The target was the DUF2478 domain-containing protein from Entomomonas.

Target sequence: MKNSNVDIATIMHRGDGEYDWLIREFVNELTTAGWNVQGLLTKRSRNPMIIYNLNDNQEFIISQQLGKQSLSCSLDLGELAAAAFVLRKALAEKADLVIVNRFGTAEAEGKGFIAEMLALMNEGIPILTLTNIKYLTQWNEFTGGLAVELKPNKQALHDWFKRIKNIL

Starting nanobody, numbered sequentially along the chain: QVQLQESGGGLVQPGGSLRLSCTASESILSLLSLGWYRQISGKERELVARINIQEDRTDYSDSVKGRFTITRDNTKNTVYLQMNSLKRGDTAVYYCNAVFYEGSYLVRIWGQGTQVTVSS

Computed backbone of the complex, before any changes:
């Protein structure tokens, strides 16, 4: 029987990079157990922002530093589109879990990977992401209050995964 | 405590076949995965074949795809590895491996290993 609820979870963070290692380890553990985990992780949060495909390590340079005025950096739309394709392929493959590197500034504004996240949610594919706590309001609006907030440790991640996969 | 017992290794000529067995001391239906790794002398253990029990999906390393087949018998709590068209490079100690949850933790266990030697 399909779970009719959306399975979407986040770890809240206060600064860039503090939990990316935890998600990488979690993904490695699930992959070793034979789960199909697809998606994106952050390699570098800025100067420039680099994200990567967690399965083949292909990198995407999402924002470029333009000197000291890089606070208004332009997103590289070509790189962003290529990264979004990783998520669309995960949807087509019906991945067991999809990692979206961030719910960040772009997503809080309704851009970035929002469309891909909505498509995954509509198909019932579980999503795990990292959300800067300054976007808590936007996150709650986006998820309709249906998301799970996870403590930043492996036990919480695995307990959540067991629940969504009905593993006893 | 889950324990794994391998059997079926031995000496075989190139092009030959062997079937390995791995029996779990408890039901394999409670596992996440069950399968086989091998350790070629001087190298680290590498995946050979694996069954994701929850999804009933099999994975094979590229080096054995098309030659090896993993199957299971749930009533005997046993997984089998049929190894055909064996090559000298398949010589290794083959280890049964299981992954399962104990509480919130993934636990990974190994059998004692069985030697497969491909030599003329």
């Amino acid at each position: 029987m399909k779970n009719s609820n959306v399975d979407i979870a986040t770890i809240m963070h206060r600064g860039d990079g503090e939990y990316d290692w935890l998600i990488r380890e979690f993904v490695n553990e699930l992959t070793t157990a034979g789960w199909n985990v697809q998606g994106l992780l952050t390699k570098r949060s800025r100067n420039p922002m680099i994200i990567y495909n967690l399965n083949d390590n292909q990198e995407f340079i999402i924002s470029q530093q333009l000197g000291k005025q890089s606070l208004s950096c332009s997103l590289d739309l070509g790189e962003l589109a290529a990264a979004a394709f990783v998520l669309r392929k995960a949807l087509a493959e019906k991945a067991d879990l999809v990692i979206v590197n961030r719910f960040g500034t772009a997503e809080a504004e309704g851009k970035g990977f929002i469309a891909e996240m909505l498509a995954l949610m509509n198909e019932g594919i579980p999503i795990l992401t990292l959300t800067n706590i300054k976007y808590l309001t936007q996150w709650n609006e986006f998820t309709g209050g249906l998301a799970v907030e996870l403590k930043p440790n492996k036990q919480a991640l695995h307990d959540w995964f067991k629940r969504i996969k009905n593993i006893l | 405590q889950v324990q794994l017992q391998e059997s079926g290794g031995g000496l075989v000529q190139p092009g030959g076949s062997l079937r390995l067995s791995c029996t779990a001391s408890e039901s394999i239906l409670s596992l996440l995965s069950l399968g086989w790794y091998r350790q070629i002398s001087g190298k680290e253990r590498e995946l050979v074949a694996r069954i994701n029990i929850q999804e009933d999906r099999t994975d094979y390393s590229d080096s054995v795809k098309g030659r090896f087949t993993i199957t299971r018998d749930n009533t005997k709590n046993t997984v089998y590895l049929q190894m055909n068209s064996l090559k000298r490079g398949d010589t290794a100690v083959y280890y049964c491996n299981a992954v399962f949850y104990e509480g919130s933790y993934l636990v990974r266990i190994w059998g004692q290993g069985t030697q497969v030697t491909v030599s003329s």

Every structure and binding outcome here was predicted by computer, and none was measured.

We began with S33P and G103S, a pair predicted to be highly unfavorable for binding. The nanobody's S33, in CDR1, had rested against target A33, and the backbone of its G103, in CDR3, had hydrogen-bonded to target K162. The mutant could not be placed on the target with confidence. Proline restricts a backbone and replacing glycine removes flexibility, so either mutation might have distorted its loop.

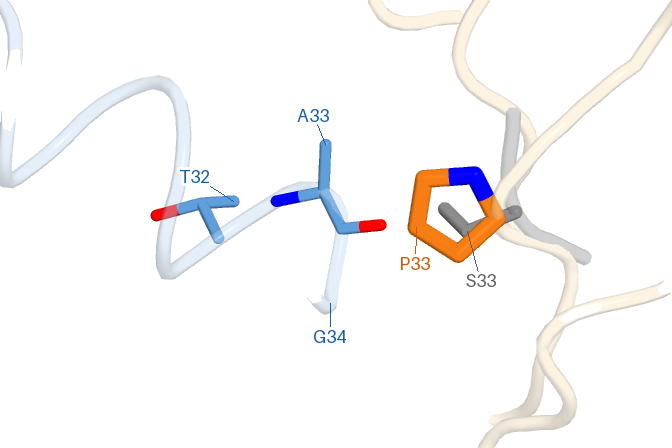
S33P, overlaid on the incumbent's pose near target T32, A33 and G34, with the old side chain gray, the new one orange and the target's residues blue. Throughout, dashed lines are the polar contacts of just the one model drawn; the text goes by what most predictions agree on, which may be fewer bonds.

For R50H with N52K, both in CDR2, the predicted result was a loss relative to the incumbent, still our starting design. R50 had hydrogen-bonded to the backbone of target T32 and lain against G34, whereas histidine only grazed G34. Lysine kept N52's hydrogen bond to the G34 backbone, shifted its packing to target W35 and formed a salt bridge with D96. The binder's E55 also paired with target K165, but Q54 left W35. Apparently the new charge pairs did not make up for what was lost.

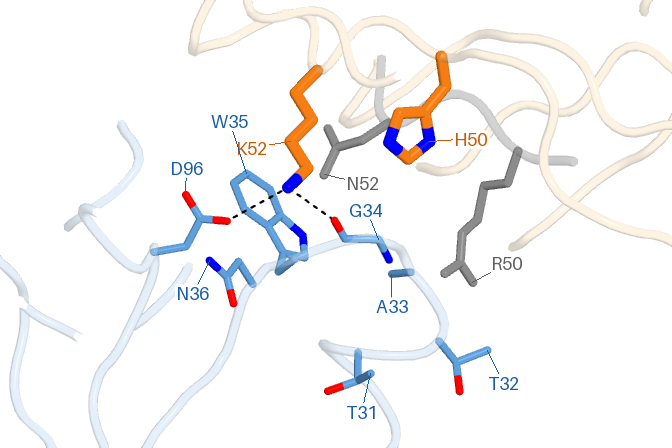
R50H and N52K beside target T32, G34, W35 and D96.

With R108Q in place, in CDR3, the target was predicted to be engaged better, and this mutant became the incumbent. Arginine and glutamine both merely brushed target T32, so the contacts did not explain the gain.

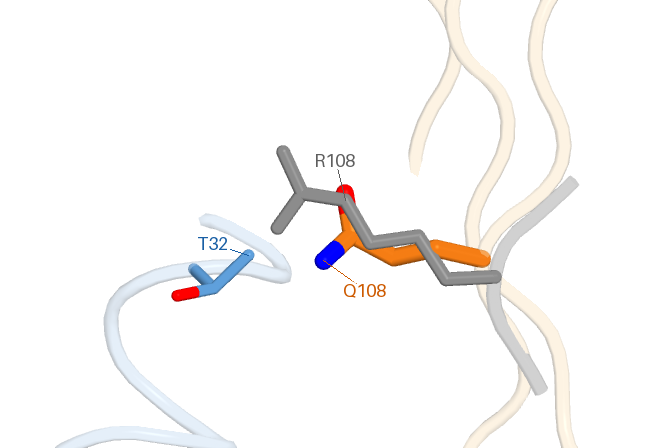
R108Q beside target T32.

The N52T mutant, set against that incumbent, was a weaker binder in the model. Threonine preserved the hydrogen bond to the backbone of target G34 but no longer packed there. The binder's L32 and S33 also came away from target A33, and its Q54 from W35. I would infer that asparagine's shape helped seat the neighboring loops, which the hydrogen bond alone could not do.

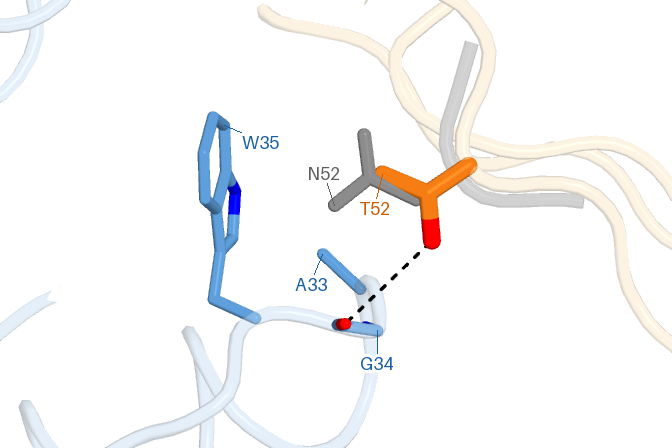
N52T beside target A33, G34 and W35.

Next came Q54R in CDR2, predicted to be neutral for binding. Like glutamine, arginine lay against target W35 and I167, and its longer side chain added hydrogen bonds to the backbone of K165 and N166. Those bonds brought no clear benefit, and the incumbent stayed.

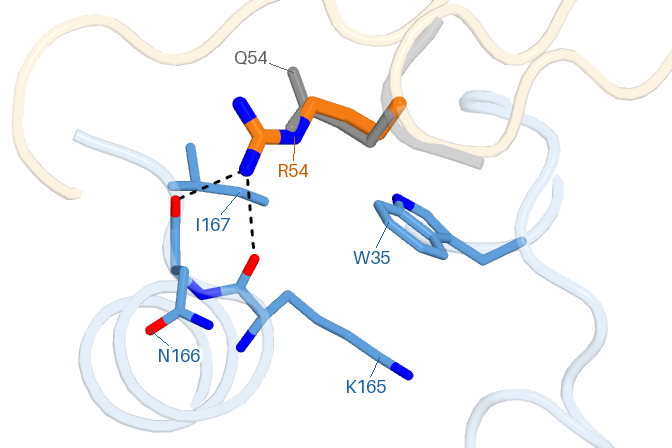
Q54R among target W35, K165, N166 and I167.

When we examined S33F with L106H, predicted binding fell below the incumbent's. Phenylalanine spread beyond serine's contact with target A33 to G34 and W35. In CDR3, histidine gave up leucine's packing on target E29 and H158, instead touching A33 and hydrogen-bonding to W35. Meanwhile the binder's R50 and N52 lost their hydrogen bonds to the target backbone. The new rings may have displaced CDR2, though we could not separate their effects.

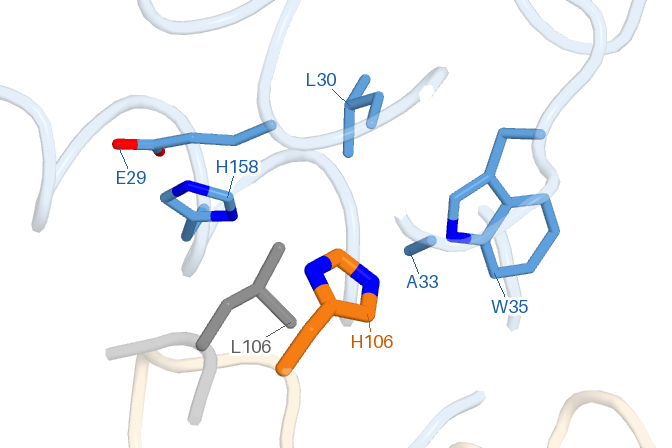
L106H near target E29, A33, W35 and H158.

With S104L in CDR3, the modelled nanobody engaged the target about as well as the incumbent, which we kept. Serine had packed against target Q155 and hydrogen-bonded to D159, while leucine simply packed against both. That hydrogen bond therefore seemed replaceable by nonpolar contact.

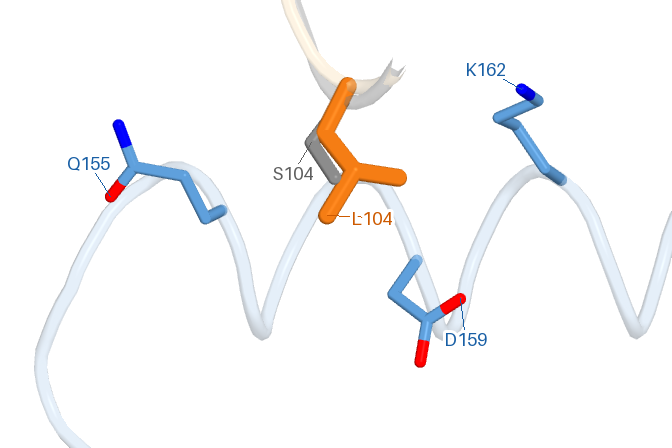
S104L beside target Q155, D159 and K162.

The mutant carrying R50N and R57Y was predicted to be a far weaker binder than the incumbent. In CDR2, R50 had reached the backbone of target T32 and packed on G34, and R57 had made a salt bridge with target D96. Without these arginines, the model found no reliable binding position. Their reach or charge may have mattered, but the pair could not tell us which mutation did the damage.

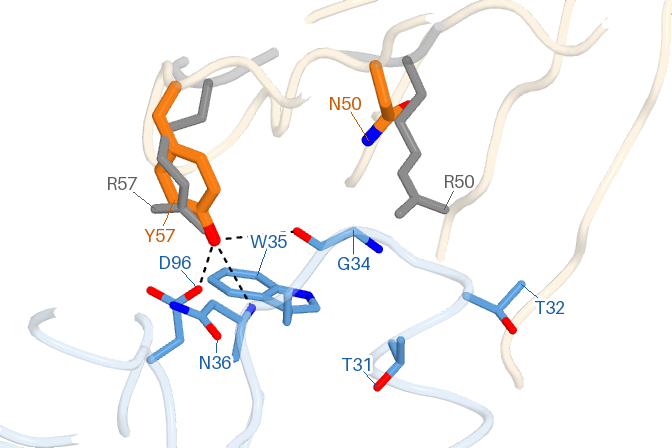
R50N and R57Y near target T32, G34, N36 and D96.

S104H was computed to be unfavorable for binding. Histidine retained serine's packing on target Q155 and its hydrogen bond to D159, and added packing on D159, so the contacts offered no explanation. Since leucine had been tolerated, size alone was an unlikely cause; perhaps a rigid ring suited this helical surface less well.

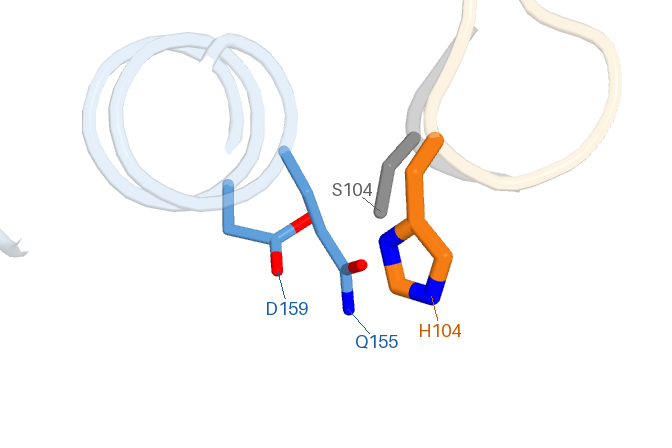
S104H beside target Q155 and D159.

For S104Y together with L106T, the prediction was a loss against the incumbent. Tyrosine stayed against target Q155 but lost the bond to D159. Threonine, shorter and more polar than leucine, scarcely reached target E29 and H158, although the binder's Q108 now packed on T32. Either the ring at 104 or the thinner packing at 106 could have been responsible.

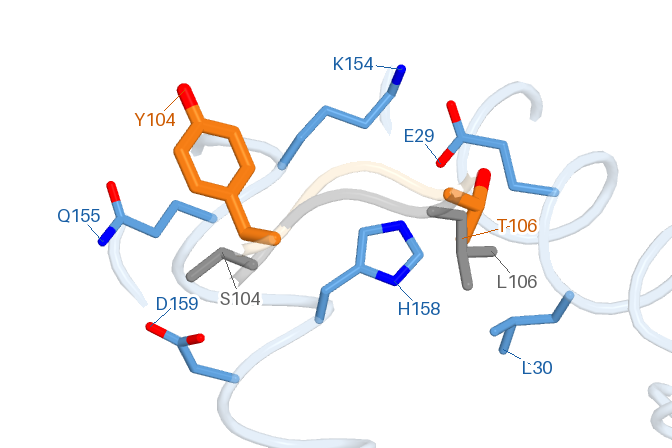
S104Y and L106T near target E29, Q155, H158 and D159.

With L34M and Q108H in place, predicted engagement improved, and both mutations passed into a new incumbent. Binder position 34, in CDR1, made no lasting contact with the target as leucine or methionine. Histidine at 108 lay against target T32, which glutamine had only skimmed. The binder's L32 and S33 stopped packing on target A33, and S33 hydrogen-bonded to its backbone instead. The ring's contact was a plausible contributor, but so was an indirect effect of methionine on the loops.

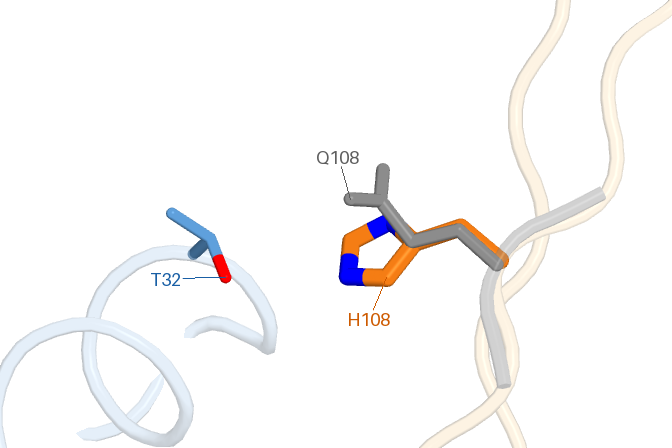
Q108H beside target T32.

The mutant combining Q54R and E55T, set against this incumbent, was a stronger binder in the model and took its place. R54 again kept the packing on target W35 and I167 and bonded to the backbone of K165 and N166. Threonine at 55 still touched W35, but removed a negative charge that had sat close to the target's negative D96. The binder's R57 traded its D96 salt bridge for packing on N36, while R50 gained contact with target T32 and L106 with A33. Because Q54R alone had looked neutral, relief of charge repulsion was an appealing explanation, though E55T was never tried alone.

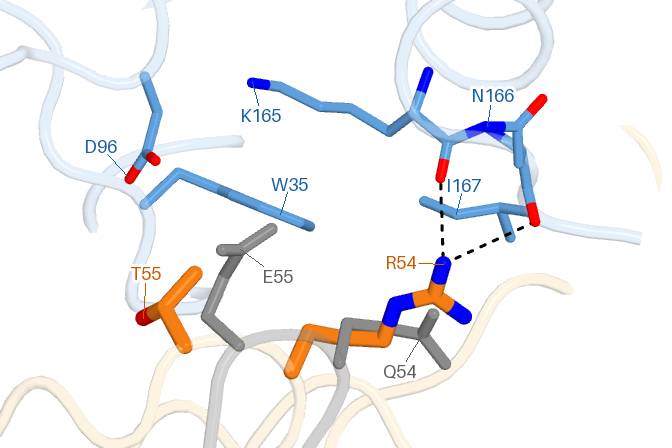
Q54R and E55T among target W35, D96, K165, N166 and I167.

S33A was predicted to be neutral for binding and was not carried forward. Without the hydroxyl, the binder's residue 33 packed on target A33 rather than hydrogen-bonding to its backbone, and the binder's N52 picked up a bond to that backbone. H108 switched from packing to hydrogen-bonding with target T32, while R54 lost its bond to target N166 and L106 its contact with target A33. These exchanges seemed to balance, suggesting that a small side chain sufficed here.

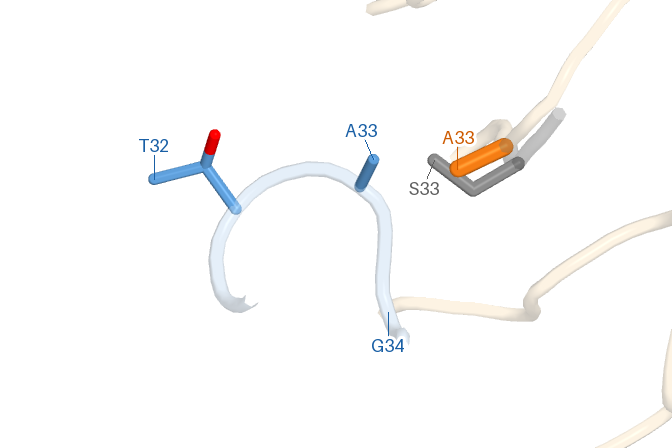
Binder mutation S33A beside target T32, A33 and G34.

For L106I with H108Q, the computed result was parity, so the incumbent stood. Isoleucine kept leucine's packing on target H158 but not on E29 or A33, and the binder's L32 moved from target I167 to A33. Glutamine packed on target T32 as histidine had. This hinted that H158 was the more important partner for position 106, and cautioned against crediting histidine alone for the earlier gain.

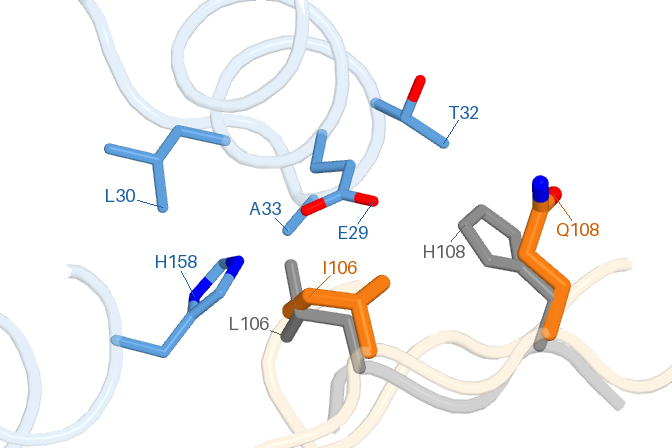
L106I and H108Q near target E29, T32, A33 and H158.

With Y101V and H108R, predicted engagement was far worse than the incumbent's, and no trustworthy complex emerged. In CDR3, Y101 had hydrogen-bonded to target H158 and packed against H158, K162 and I167, while H108 had rested on T32. Valine has neither tyrosine's reach nor its hydroxyl. Since the starting design had docked with arginine at 108, losing the tyrosine was the likelier cause, although it was not isolated.

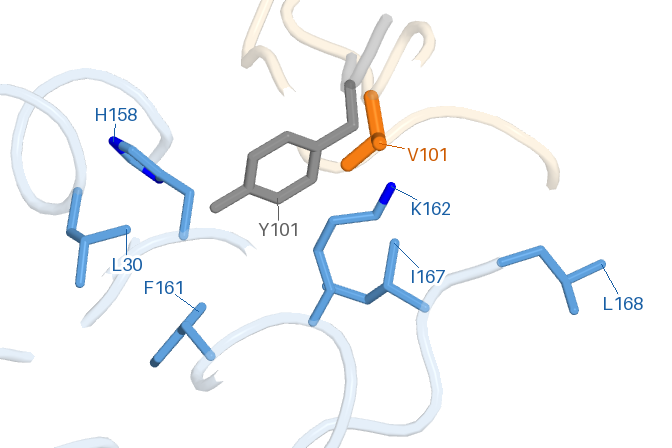
Y101V, overlaid on the incumbent's pose near target H158, F161, K162 and I167.

The best design overall was thus the incumbent carrying L34M, Q54R, E55T and R108H. It was predicted to bind far better than the start, with a confidently modelled interface.

Final sequence: QVQLQESGGGLVQPGGSLRLSCTASESILSLLSMGWYRQISGKERELVARINIRTDRTDYSDSVKGRFTITRDNTKNTVYLQMNSLKRGDTAVYYCNAVFYEGSYLVHIWGQGTQVTVSS

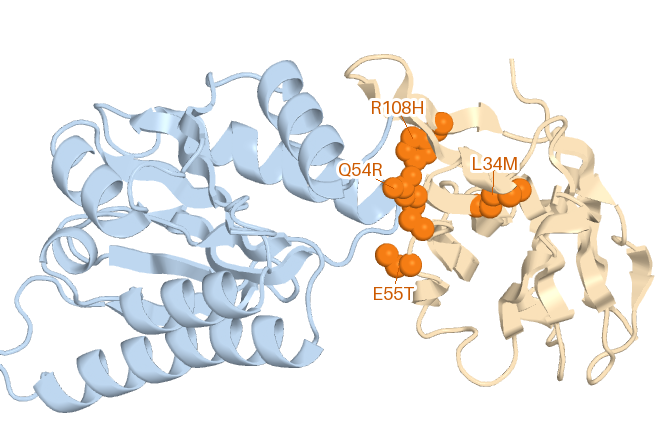
The whole final complex, with the target pale blue, the binder pale orange and the side chains that differ from the start as orange spheres.

So what did this target want? The predictions favored a binder that gripped the exposed backbone where one target helix ended, around T31 to G34, and covered the helix and loop from Q155 to I167. On the first patch, they favored the binder's long R50, which finally hydrogen-bonded to the backbone of target T31, along with asparagine at 52 and a small serine or alanine at 33. On the second, they favored an aromatic hydrogen-bonding Y101, glycine at 103, serine or leucine at 104, and an aliphatic leucine or isoleucine at 106 against target H158. Much of that evidence came from paired mutations.

Around the edges, the predictions favored histidine or glutamine at binder position 108, and R54 with an uncharged T55 against target W35. They argued against replacing R50 and R57 together and against a ring at 104 and, more tentatively, against proline or bulk at 33, a polar residue at 106, and an acidic side chain near target D96. Extra hydrogen bonds and salt bridges were not, by themselves, a reliable route to better predicted binding.